The site on Doc toxin (death on curing protein) from Xanthomonadaceae poses a problem of mixed chemistry. Its helices and an adjoining strand present leucines, valines and alanines interspersed with acidic residues and arginines, so a binder has to cover nonpolar surface while leaving the charged groups with either water or a partner.

Target sequence: MAAMRVVIDPGYERAVAAALDLLIDQDALLAAERLLERALRFLPALLAQFPRAGRDSIARNPASDKVSMAVEHLHALLGDDIELREYLLDDYLALYAIRHETVTLLTLRHHRQSGFALVT

The starting design is a helical minibinder of 69 residues: MEIDISPDEEKRMEDFFFEQIAKILKKALGGLTDEQIEFVLKDPEKAMEMLNDKQRDFVRQFMKIANAY

Nothing here has been measured experimentally; both the structures and the effects on binding are computational predictions. Each step edits the binder and is compared with the template, the best design up to that point.

## Step 1: F17I

F17, in the binder's first helix, rests against target L36, L40 and R41. The predicted effect of F17I on binding is strongly positive, and the variant becomes the template.

Isoleucine keeps target L40 and R41 but lets go of L36. Among other shifts, target R41 gains a salt bridge from binder E14 and a hydrogen bond from the backbone of binder I65. A compact, branched side chain probably lets the neighbouring residues settle around the arginine better than the ring does.

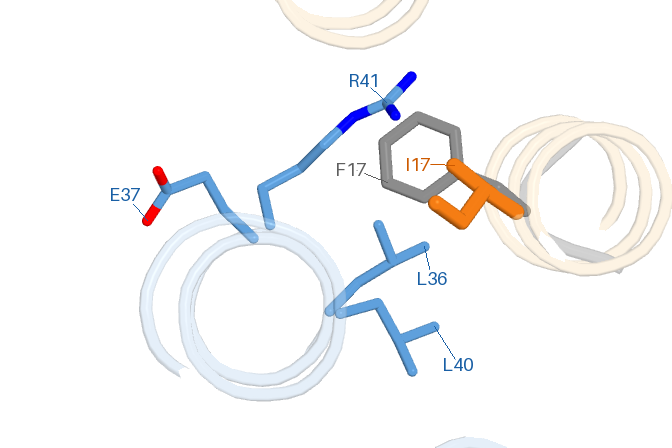
F17I beside target L36, E37, L40 and R41, with the old side chain in gray, the new one in orange and target residues in blue. The close-ups each come from a single predicted structure, whose polar contacts are dashed; the text follows the consensus of the predictions, so the two can differ.

## Step 2: K27F

Binder K27, further along the same helix, lies against target I24 and L29. Should the binder carry K27F, its affinity is expected to fall sharply, so the template keeps the lysine.

The ring retains these partners and adds target D27, but binder I24 loses target L29, A32 and E33. A rigid aromatic group here seems to make room for itself at the expense of the packing one turn away.

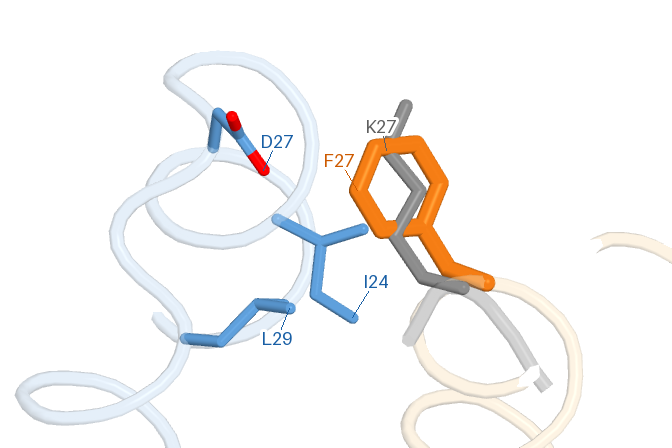
K27F with target I24, D27 and L29.

## Step 3: E2N+I3F

In the binder's N-terminal loop, E2 has no lasting contact with the target, while I3 touches target V6 and A45. The E2N+I3F variant is predicted to bind more strongly than the template, and both edits are carried forward.

N2 is no more engaged than the glutamate was, whereas F3 keeps the old contacts and extends to target P44 and A48. Fuller coverage of this nonpolar patch is the likely explanation, although neither edit is tested alone.

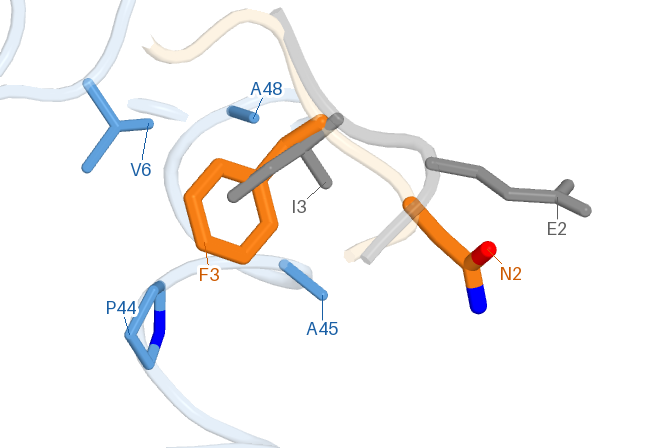
E2N+I3F with target V6, P44, A45 and A48.

## Step 4: I5M

Binder I5, in the same loop, only grazes target V6 and I8. Following I5M, the binder is predicted to bind more weakly, and the edit is dropped.

Methionine does settle against target I8, but binder E9 loses target V7, and binder I21 and I24 lose target L36 and E33, respectively. Binder F62 picks up those last two residues. The longer side chain may shift how the whole binder sits, at a net cost.

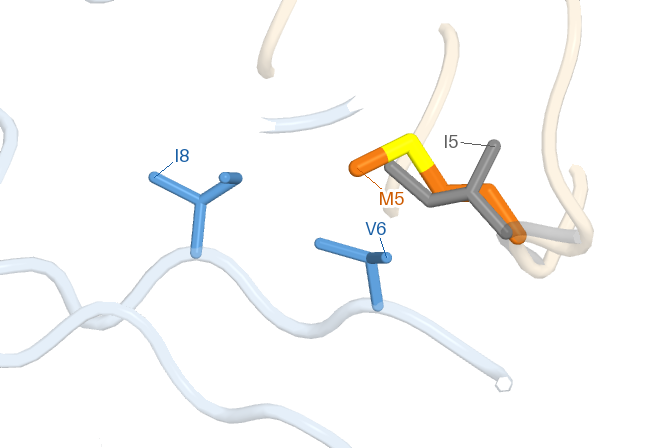
I5M with target V6 and I8.

## Step 5: F3Y+E9Q

Binder F3 covers target V6, P44, A45 and A48, and binder E9, in the first helix, leans on target V7. In the prediction, F3Y+E9Q looks like neither a better nor a worse binder than the template, which stays as it is.

Tyrosine covers the same patch, while glutamine keeps target V7 and hydrogen-bonds to the backbone of target I8. Both appear to preserve the role of the residue they replace, though small opposing effects could be hidden in the pair.

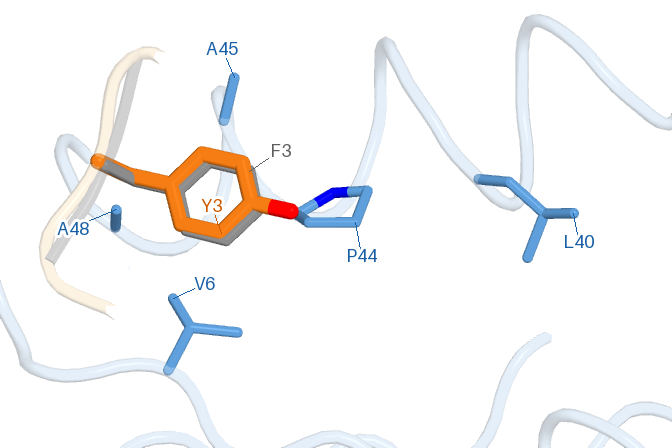
F3Y with target V6, L40, P44, A45 and A48.

## Step 6: E9L

Binder E9, still against target V7, now becomes leucine. E9L impairs predicted binding and is left behind.

Leucine finds no stable partner, and binder F3 comes away from target V6, P44 and A45. Since glutamate and glutamine both seem acceptable, this position probably needs a polar tip that can engage the backbone of the target strand and help hold the binder's loop in place.

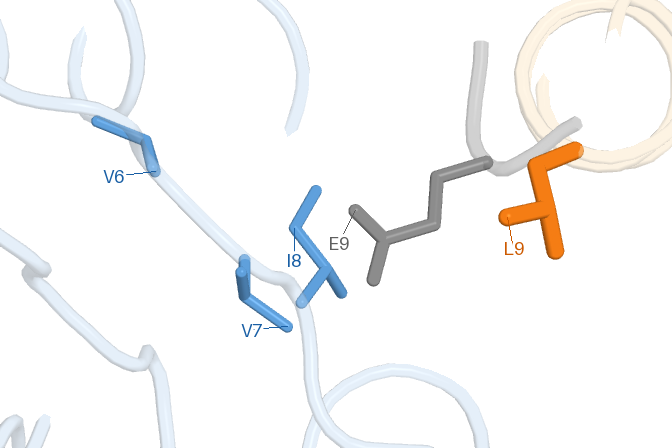
E9L with target V6, V7 and I8.

## Step 7: I21K

Binder I21, in the first helix, contacts target L36. The computed effect of I21K on binding is positive, and the lysine joins the template.

K21 still lies against target L36 and now forms salt bridges with target E33 and E37. Lysine suits such a boundary, with methylenes for the leucine and an amino group for the carboxylates. That pairing apparently outweighs the nearby positive charge of target R41.

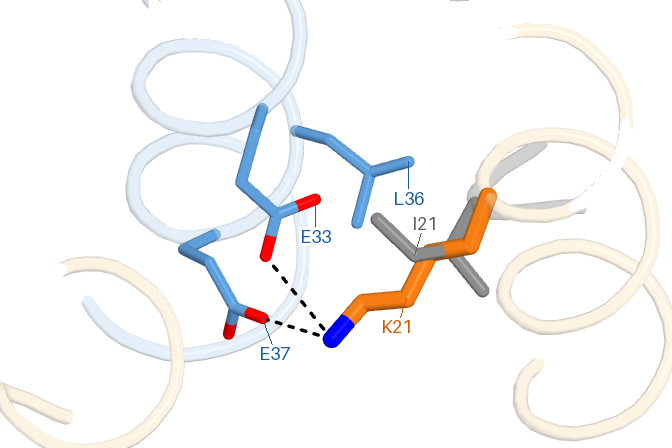
I21K with target E33, L36 and E37.

## Step 8: Q20Y+Y69M

Binder Q20, in the first helix, touches target L20 and L36. The binder's C-terminal Y69 hydrogen-bonds to target R34 and rests on E37, R38 and F42. Should the binder carry Q20Y+Y69M, its affinity is expected to hold steady, and neither edit is kept.

Y20 adds target A17, D21 and I24, with a hydrogen bond to D21, while M69 retains only target E37. A gain at one position could be cancelling a loss at the other, or both could matter little.

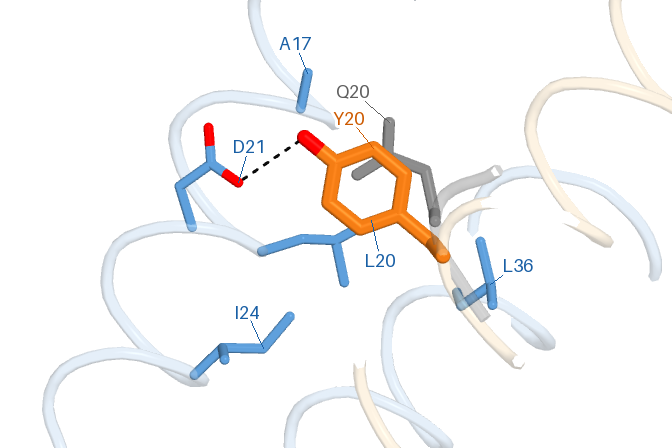
Q20Y with target A17, L20, D21, I24 and L36.

## Step 9: Q61M

Binder Q61, in the fourth helix, sits against target L30. The Q61M variant is predicted to bind about as strongly as the template, so glutamine stays.

Methionine touches the same leucine and nothing new. Making this side chain more hydrophobic seems to buy little when it reaches no further partner.

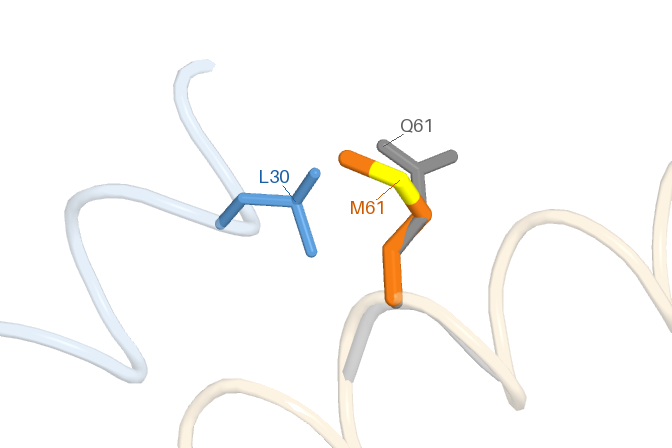
Q61M with target L30.

## Step 10: R12M

Binder R12, in the first helix, hydrogen-bonds to the backbone of target I8 and pairs with target E13. Following R12M, modelled binding is about as strong as before, and the template is unchanged.

Methionine makes no persistent contact. Binder E9 trades a hydrogen bond to the target I8 backbone for a salt bridge with target R5, on which binder D4 no longer rests. The new pair may compensate, or the arginine's bonds may do little more than repay the cost of shedding water.

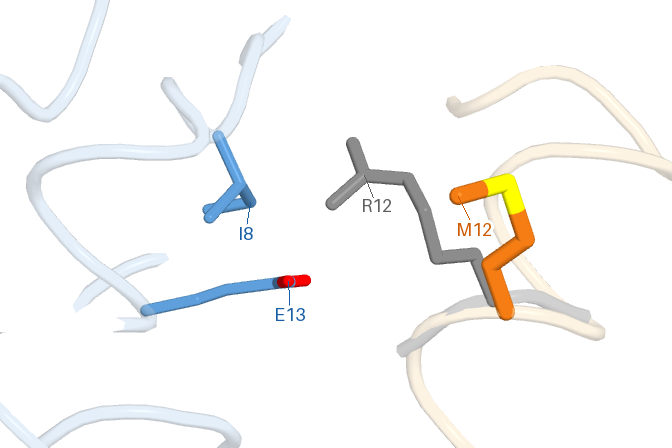
R12M with target I8 and E13.

## Step 11: I17V

In the current template, binder I17 touches target L36, L40 and R41. Computationally, I17V looks like neither a better nor a worse binder, and isoleucine remains.

Valine holds both target leucines but no longer reaches R41. Taken with step 1, this suggests that a compact, β-branched shape matters more here than the extra carbon of isoleucine.

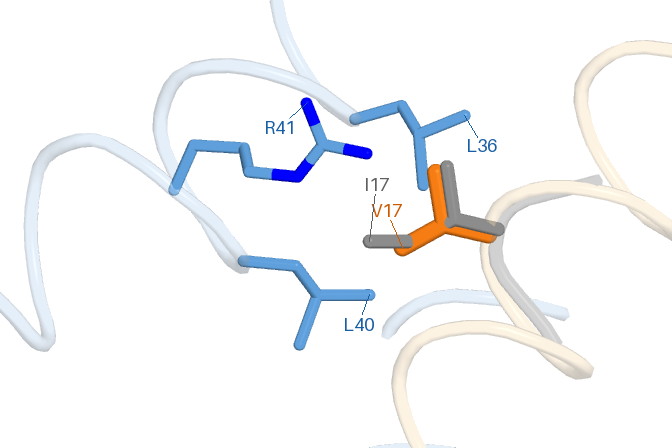
I17V with target L36, L40 and R41.

## Step 12: E14K

Binder E14, in the first helix, forms a salt bridge with target R41. E14K is worth a look, because reversing the charge hardly moves predicted binding. The template keeps glutamate.

Lysine has no regular partner on the target. It can presumably turn toward solvent, and the lost bridge appears to contribute little, which also makes that bridge an unlikely explanation for step 1.

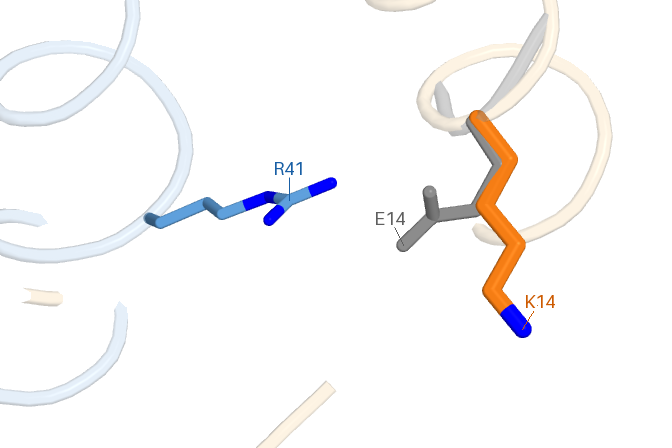
E14K with target R41.

## Step 13: F58E

Binder F58, in the fourth helix, covers target L29 and L30. The predicted effect of F58E on binding is strongly negative, and the edit is discarded.

Glutamate holds neither leucine. The losses also spread: binder K21 gives up its salt bridges to target E33 and E37, and binder I24 leaves target L29. A carboxylate is a poor cover for hydrocarbon, and the ring probably helps seat this whole part of the binder.

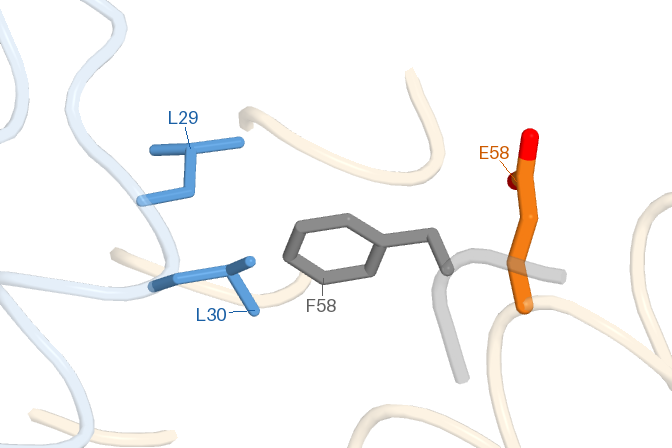
F58E with target L29 and L30.

## Step 14: I24L

The binder's I24, in the first helix, nestles among the target's I24, L29, A32 and E33. Should the binder carry I24L, its predicted affinity stays about level, so isoleucine is retained.

Leucine keeps only target A32 and E33, while binder K23 takes up contact with target I24. The site seems to tolerate either aliphatic shape, perhaps because a neighbour can fill in.

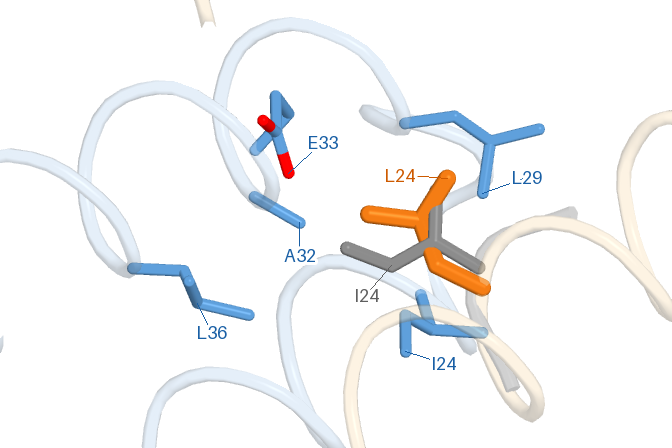
Binder I24L with target I24, L29, A32, E33 and L36.

## Step 15: Q20Y

Binder Q20, against target L20 and L36, is now edited alone. The Q20Y variant is computed to bind about as strongly as the template and is not adopted.

Tyrosine again adds target A17, D21 and I24 and hydrogen-bonds to D21, while binder K27 stops resting on target I24. The contacts do not explain why the broader footprint brings no benefit. The result does suggest that step 8 conceals no large penalty from Y69M.

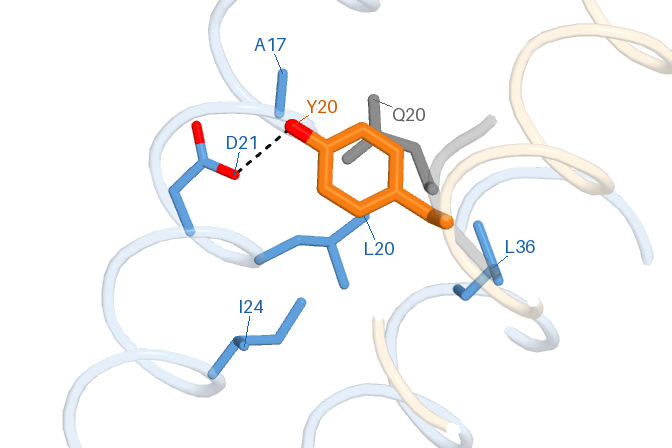
Q20Y among target A17, L20, D21, I24 and L36.

## Step 16: K27E+Y69D

Binder K27 lies along target I24 and L29 and hydrogen-bonds to the backbone of that isoleucine, while binder Y69 engages target R34, E37, R38 and F42. Following K27E+Y69D, the binder is predicted to bind much as before, and the template stands.

E27 loses the hydrogen bond but keeps the packing, and D69 merely brushes target F42. Unless the edits offset each other, the terminal tyrosine is dispensable, and position 27 accepts a flexible side chain of either charge far more readily than phenylalanine.

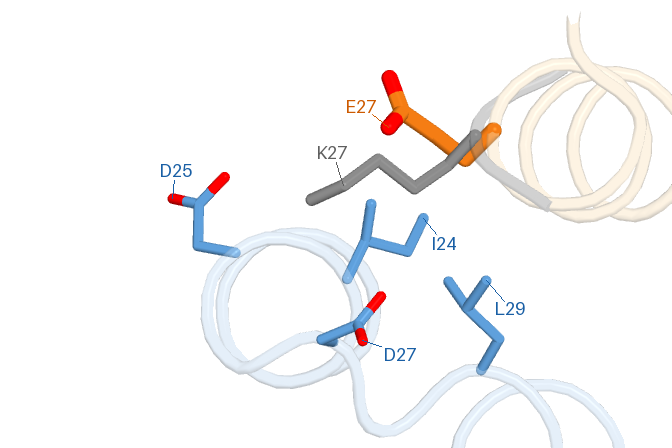
K27E with target I24, D25, D27 and L29.

## The resulting design and the site's preferences

The best design of the series carries E2N+I3F+F17I+I21K and is predicted to bind far better than the start, with a confidently modelled interface.

Final sequence: MNFDISPDEEKRMEDFIFEQKAKILKKALGGLTDEQIEFVLKDPEKAMEMLNDKQRDFVRQFMKIANAY

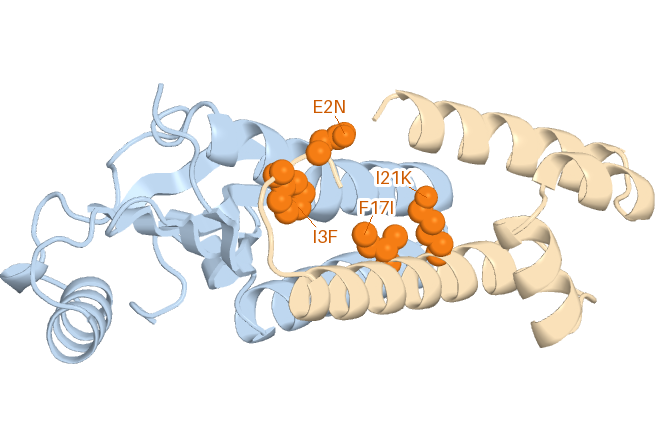
The final complex, with the target in pale blue, the binder in pale orange and the side chains that differ from the start as orange spheres.

The predictions favor a binder that covers the target's nonpolar patches with side chains of fitting size. That means a compact, branched residue at binder position 17 against target L36 and L40, isoleucine or leucine at 24 against target A32, and phenylalanine at 58 over target L29 and L30. An aromatic ring at binder position 3, by target V6, P44 and A45, probably helps too. Among polar residues, they favor lysine at binder position 21, reaching past target L36 to E33 and E37, and glutamate or glutamine at 9 beside the target strand.

The binder residues to avoid are phenylalanine at 17 or 27, methionine at 5, leucine at 9 and glutamate at 58. The substitutions tried at binder positions 12, 14, 20, 61 and 69 leave predicted binding about where it was, even when they remove a salt bridge or widen a footprint. On this target, the predictions favor side chains that fit their own patch while leaving the other anchors seated.